# Designing a minibinder for a cyclophilin-like protein

The target is a cyclophilin-like domain-containing protein from Bacillota.

Target sequence: MKIRVTNNDLTIDYELNDSSAAKDLFSQLPITTEIKNYSDDEKIFYPKELDTSSTPSANAQAGDLGYFAPWGDVVLYYKDFGSYPGLYVLGKVINGKDNIEKLSGQVTISKLD

Starting binder: SNLSVEEKKALLREMFQEADELKNAGNIDEAVDKLAEIRDLSDELADQSEEDKGHYFALMKILKKLIDTLRSGEISIEKFKKILDAHIEVHQ

Folding the sequences together gives this model.
Amino acid sequence: MKIRVTNNDLTIDYELNDSSAAKDLFSQLPITTEIKNYSDDEKIFYPKELDTSSTPSANAQAGDLGYFAPWGDVVLYYKDFGSYPGLYVLGKVINGKDNIEKLSGQVTISKLD
Amino acid sequence: SNLSVEEKKALLREMFQEADELKNAGNIDEAVDKLAEIRDLSDELADQSEEDKGHYFALMKILKKLIDTLRSGEISIEKFKKILDAHIEVHQ
């Protein structure tokens, strides 16, 4: 499963893992939302709640796509974060890693064939 | 502070209980003030605890995000309560 995040200026592509939460996110696409920058290390958006029942815990590094279940946010990491209870990994960047830190404004998250 | 790492960990747990009680009583502003204290204590613990540095650094950043987003109006009081409940459960 591959997805694209774009604001029509910058493009970032992720390959999702085969986890329950990754499949659940994929099923909700397309999503149009405002990307939020938080702290010096992450971009976030809020999908509908993801099923984490068979989803691996994260040791989040720059370029990882995470999901923090207590907040219900999908996290686009552009710096290393690490592990924390309730933090899951959904996938990894395959294109546009350097665009993550620059991403702002309204984005569309869509399926790639 | 001159407290040991273990004393700070114990204080952290106590302060989470206090924040939960304030939240349940409807005292949201006081609960937020307590979370700001927990955030600052987590930052201290991250500096003092090599084994748990990553955990306390993550906790400090997560609490900062929770407080900032509530104060800016980005999240509702209802969402704040749900997030805080999940954090209390994780630390119990």

All structures and binding outcomes here are computed predictions, and none has been measured.

## K65→R

Q: I'm curious: does the binder mutation K65→R hold the target more firmly than the starting design does?

A: No, about as firmly, the prediction says, so K65 stays. The starting binder cannot be placed reliably on the target. R65, in helix 3, lies against target Y38 and W71, hydrogen-bonds to Y46 and the Y38 backbone, and forms a salt bridge with D73, yet these contacts bring no clear gain.

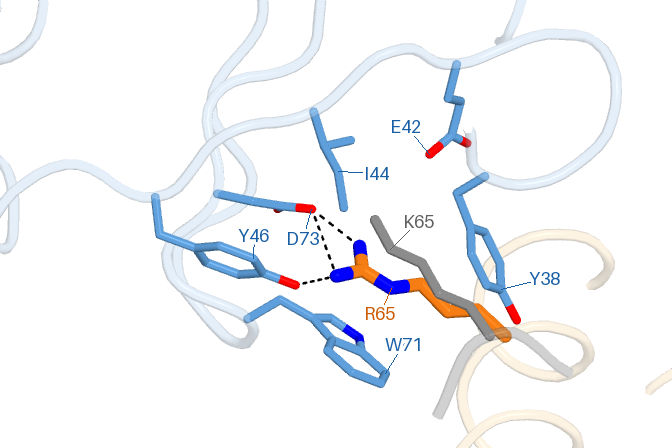
K65→R near target Y38, W71 and D73, with the old side chain gray, the new one orange and target residues blue. Throughout, dashed lines are the polar contacts of just the one model drawn; the text goes by what most predictions agree on, which may be fewer bonds.

## K65→Y

Q: I only have budget for mutations that improve binding. Does K65→Y qualify?

A: It doesn't; predicted binding goes down, and K65 stays. Tyrosine replaces a positive charge with an aromatic ring, but neither version docks convincingly, so contacts cannot explain the drop.

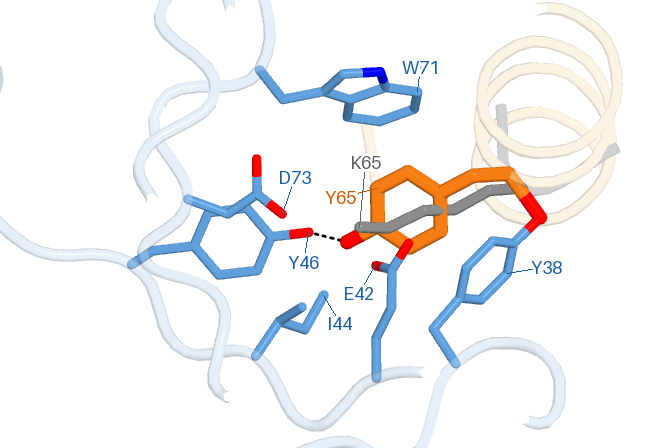
K65→Y with target Y38, E42, W71 and D73.

## I62→M

Q: Suppose I62→M were introduced. What would happen to binding?

A: It would likely improve greatly, making this the best design so far. The binder now settles into a definite position, with M62 of helix 3 against target F68, F81 and Y84. A flexible, greasy side chain plausibly suits this aromatic cluster.

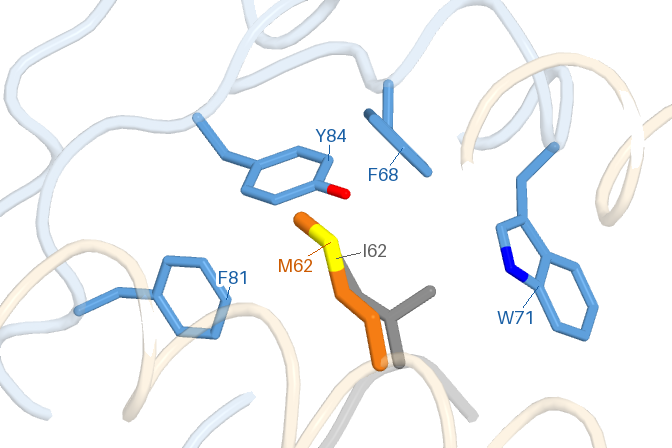
I62→M among target F68, F81 and Y84.

## M62→I and H87→L

Q: Do M62→I and H87→L grip the target more firmly than the best design so far?

A: Yes, far more firmly in the prediction, and both carry forward. I62 touches the same rings as methionine. In helix 4, H87 contacted target F68 and Y84 and hydrogen-bonded to Y84. L87 simply rests on Y84, while binder H91 takes over the hydrogen bond and binder A58 loses touch with that ring.

With isoleucine restored, only H87→L separates this design from the start, so it accounts for the gain over that sequence. Leucine may be the better nonpolar partner for Y84.

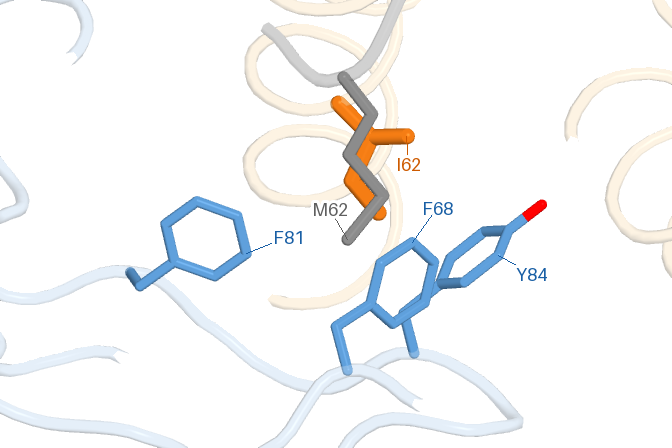
M62→I beside target F68, F81 and Y84.

## A58→I and I62→Y

Q: My budget covers only better binders. Do A58→I and I62→Y make the cut?

A: They don't; predicted binding falls sharply, and both are dropped. In helix 3, I58 adds target Y84 to alanine's contacts with F81 and G82, while Y62 keeps isoleucine's partners. Binder K61 stops nestling against target D41. Two larger side chains may crowd the interface, though neither can be blamed alone.

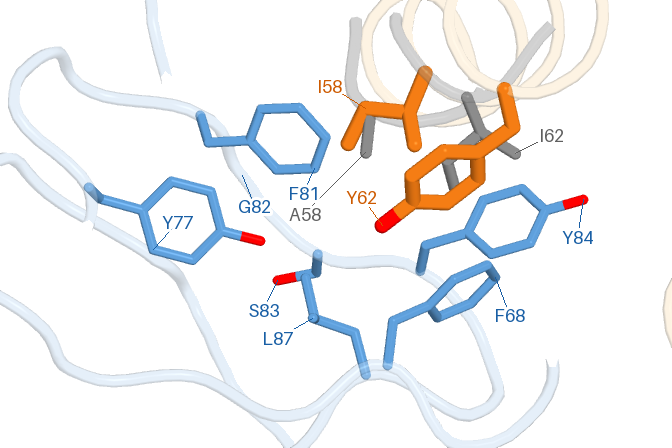
A58→I and I62→Y near target F68, F81, G82 and Y84.

## K65→R with L87 in place

Q: What would happen if K65→R were added to the best design so far?

A: Binding would probably weaken, so lysine stays. K65 lies along target Y38 and W71 and forms salt bridges with E42 and D73. Arginine gains a hydrogen bond to Y46 but gives up E42. Binder K61, I62 and E74 also lose packing against target D41, F81 and Y38, respectively, suggesting a slightly disturbed fit.

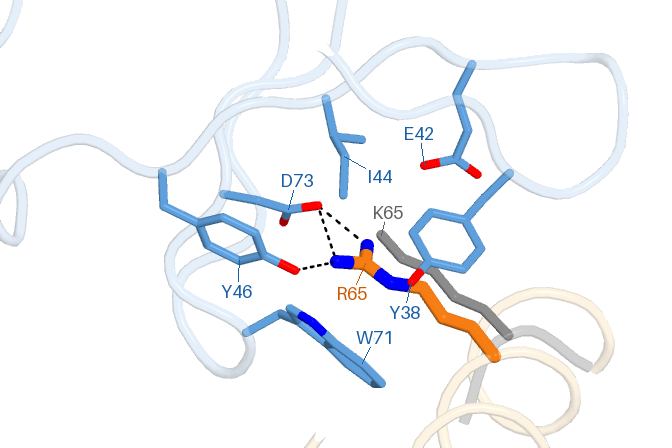
K65→R near target E42, Y46 and D73.

## L66→E

Q: I'd appreciate your insight: does L66→E tighten the binder's hold?

A: No, the predicted hold is far weaker, and L66 remains. This helix 3 leucine leans on target W71, which glutamate only grazes. Binder I75 and K79 pick up contact with W71, but binder E74 loses its hydrogen bond to target Y38. A negative charge is probably a poor substitute for hydrocarbon beside tryptophan.

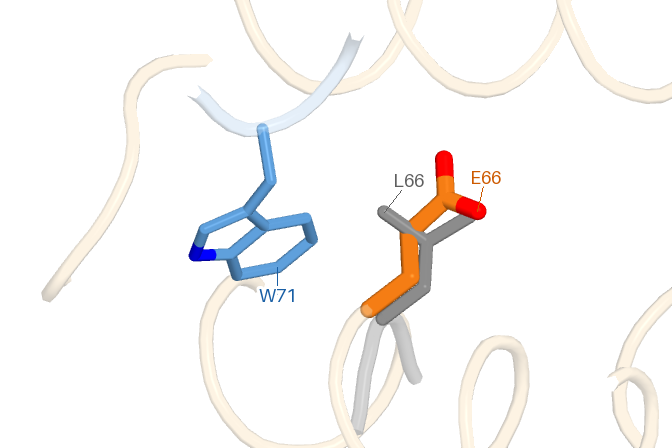
L66→E next to target W71.

## G54→Y and A58→L

Q: I can only pay for improvements. Does G54→Y with A58→L qualify?

A: It doesn't; computed binding drops steeply, and neither is kept. G54, in helix 3, makes a backbone-to-backbone hydrogen bond with target S83, whereas Y54 merely brushes F81. L58 trades target G82 for Y84, and binder K61 and I62 lose F81. Small residues may be what lets this helix approach the target loop.

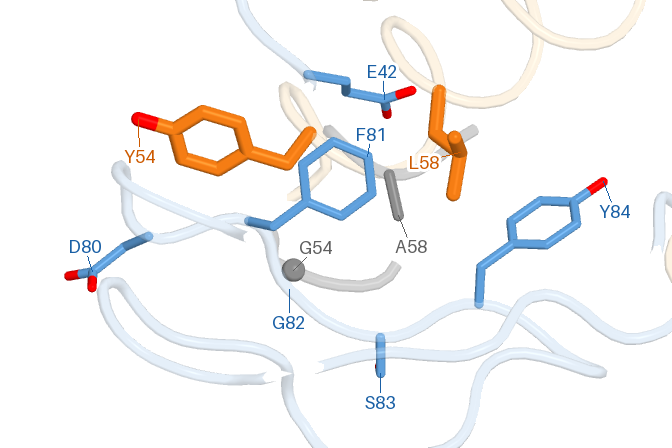
G54→Y and A58→L along target F81, G82, S83 and Y84.

## L87→I and H91→D

Q: Suppose helix 4 received L87→I and H91→D. How would binding respond?

A: It would probably weaken, so both are set aside. I87 reaches target F68 and P70 as well as Y84, and D91 preserves histidine's packing and hydrogen bond with Y84. Binder V90 shifts from Y84 to P70. These contacts do not clearly explain the loss or say which mutation causes it.

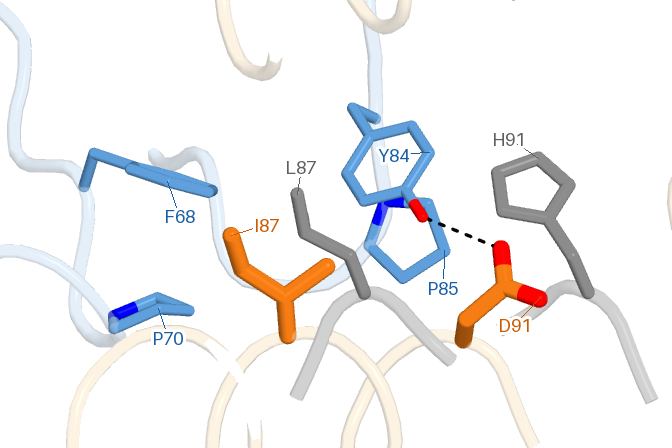
L87→I and H91→D near target F68, P70 and Y84.

## A58→K and L66→I

Q: Is the target bound more firmly with A58→K and L66→I?

A: No, much less firmly by prediction, and both are discarded. A58 sat against target F81 and G82, and L66 against W71, but the mutant has no dependable placement. A long, charged lysine may not fit alanine's space, although isoleucine's different branching could also matter.

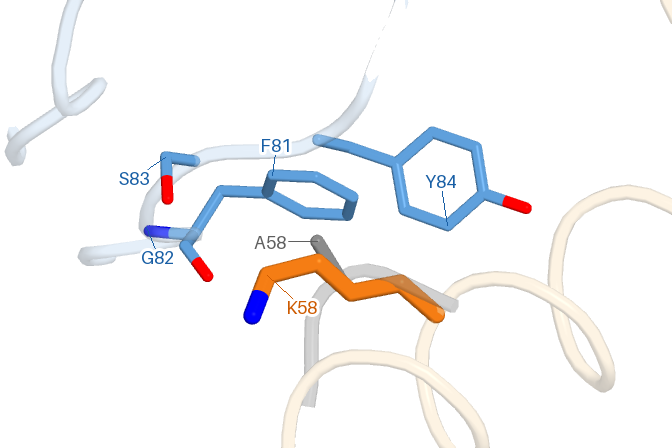
A58→K by target F81, G82 and Y84.

## I62→L

Q: With funds only for stronger binding, does I62→L qualify?

A: It doesn't; modelled binding goes down, and I62 stays. Both side chains touch target F68, F81 and Y84, so the contacts offer no explanation. The difference may lie in how each shape fits among the rings.

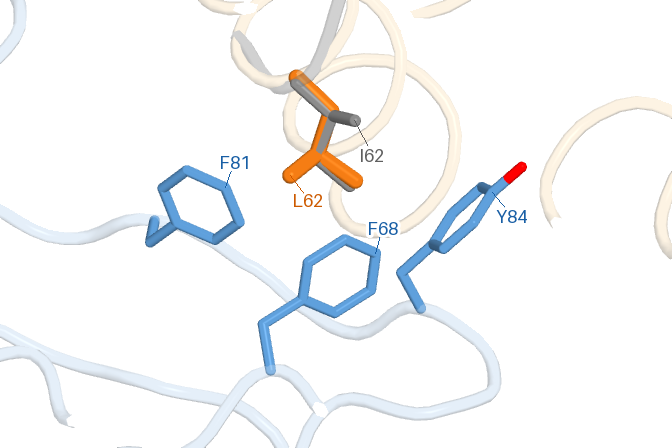
I62→L among target F68, F81 and Y84.

## V90→L

Q: Suppose we introduce V90→L. What happens to binding?

A: It would probably weaken a great deal, so V90 remains. From helix 4, valine touches both target Y84 and P85, while leucine keeps only P85. The longer side chain apparently cannot tuck against both.

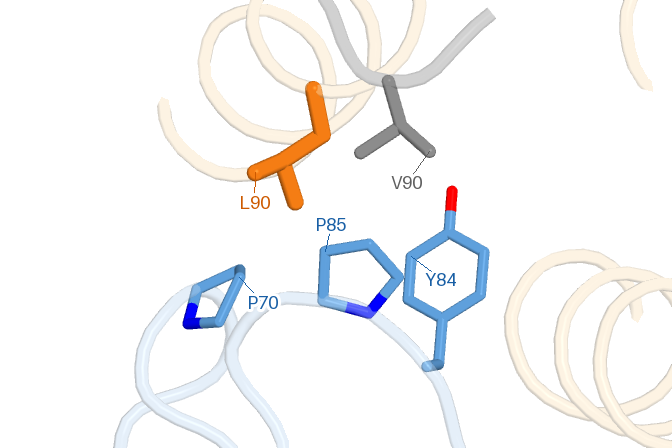
V90→L near target Y84 and P85.

## A19→V and K79→F

Q: I'm curious whether A19→V and K79→F bind the target more firmly than the best design so far.

A: Yes, more firmly in the prediction, and both carry forward. Position 19, in helix 1, makes no lasting target contact either way. In helix 4, K79 hydrogen-bonded to the backbone of target W71, whereas F79 rests against that tryptophan. Binder I83 also gains target P70. Aromatic packing is a plausible reason, but neither mutation is tested alone.

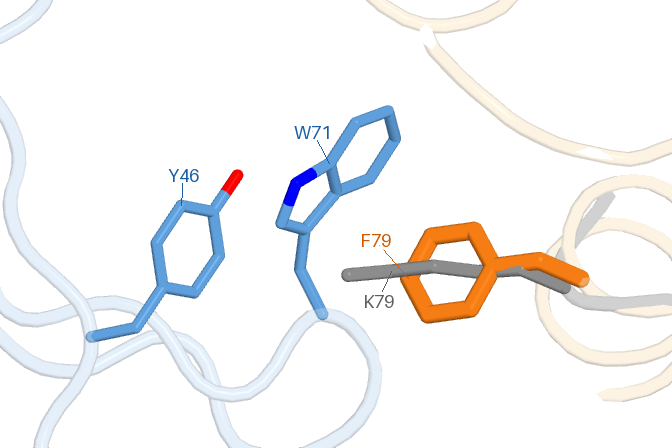
K79→F near target Y46 and W71.

## K65→H and E74→Q

Q: My budget is for gains only. Do K65→H and E74→Q earn a place?

A: They don't; predicted binding declines, and both are dropped. H65 still touches target Y38 and W71 and hydrogen-bonds to the Y38 backbone, but loses the salt bridges to E42 and D73. In the binder's loop, Q74 gives up glutamate's hydrogen bond and packing with Y38. Binder G54 also loses its bond to target S83. Mostly neutral histidine probably suits the acidic patch less well, though either mutation could contribute.

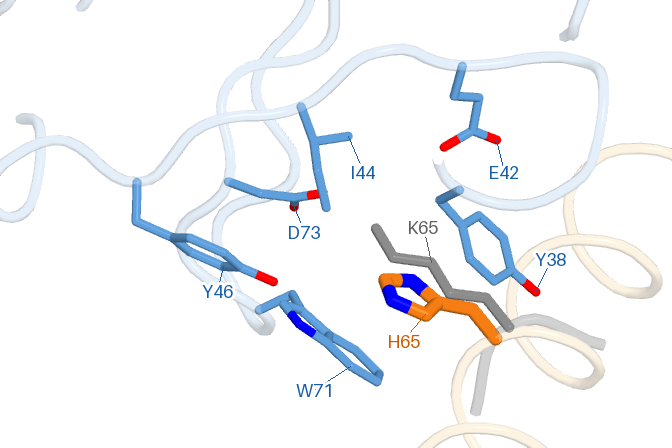
K65→H near target Y38, E42, W71 and D73.

## A58→L and F79→I

Q: What would A58→L together with F79→I do to binding?

A: It would probably weaken it severely, so neither is kept. A58 touched target F81 and G82, and F79 touched W71, but now the binder has no trustworthy position. Crowding at 58, loss of the ring at 79, or both could be responsible.

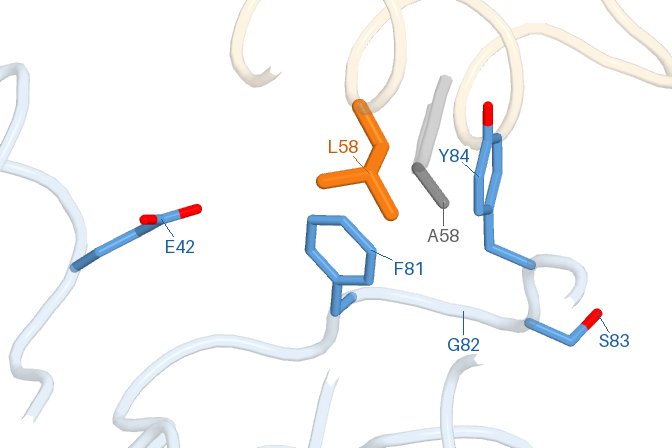
A58→L beside target F81, G82 and Y84.

## K65→R with V19 and F79 in place

Q: Does K65→R leave the target more firmly bound in this background?

A: No, about as firmly, according to the prediction, and K65 stays. Arginine retains the contacts with target Y38 and W71 and, this time, the salt bridges to both E42 and D73. It adds a hydrogen bond to Y46 while binder E74 loses one to Y38, perhaps an even trade.

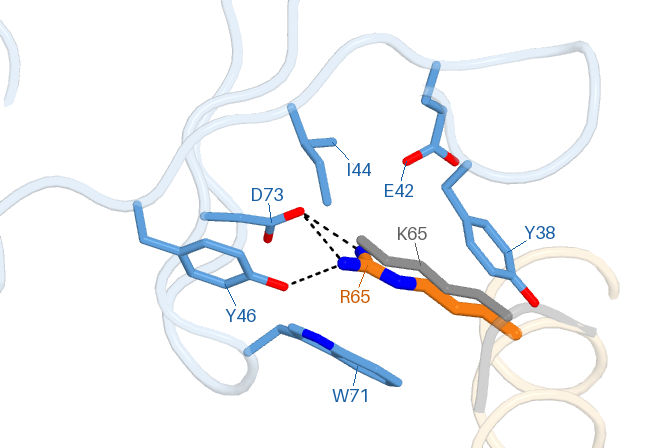
K65→R near target Y38, E42, Y46 and D73.

## What this target wants from a binder

The best design overall carries A19→V, K79→F and H87→L. It has a confidently modelled interface and is predicted to bind far better than the start.

Final binder: SNLSVEEKKALLREMFQEVDELKNAGNIDEAVDKLAEIRDLSDELADQSEEDKGHYFALMKILKKLIDTLRSGEISIEFFKKILDALIEVHQ

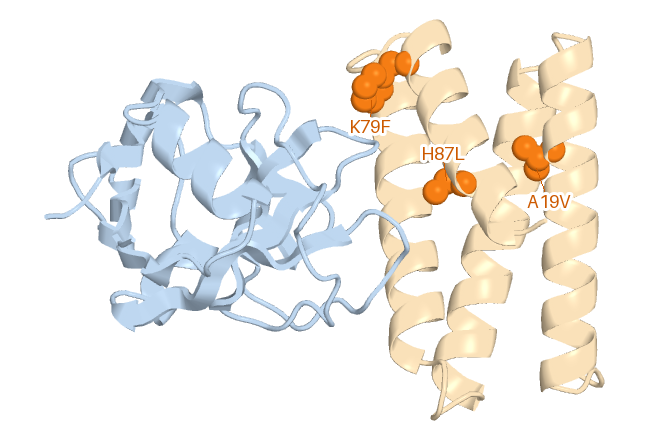
The final complex, with the target pale blue, the binder pale orange and the mutated side chains as orange spheres.

The predictions favor well-fitted nonpolar side chains on the target's aromatic residues. Binder I62 meets target F68, F81 and Y84, while L87 and V90 cover Y84 and H91 hydrogen-bonds to it. Binder L66, I75, F79 and I83 surround target W71.

They also favor small residues at binder 54 and 58, against the target's F81–S83 loop, although larger ones are tried only in paired mutations. Binder K65 supplies a positive charge for target E42 and D73, with arginine at best its equal. Binder K61 pairs with target D41, and binder E74 hydrogen-bonds to Y38.

The predictions argue against bulk at binder 54, 58 and 90, a negative charge at 66, and giving up the charge at 65. Even similar side chains need care, since leucine fares worse than the residue it replaces at both 62 and 90.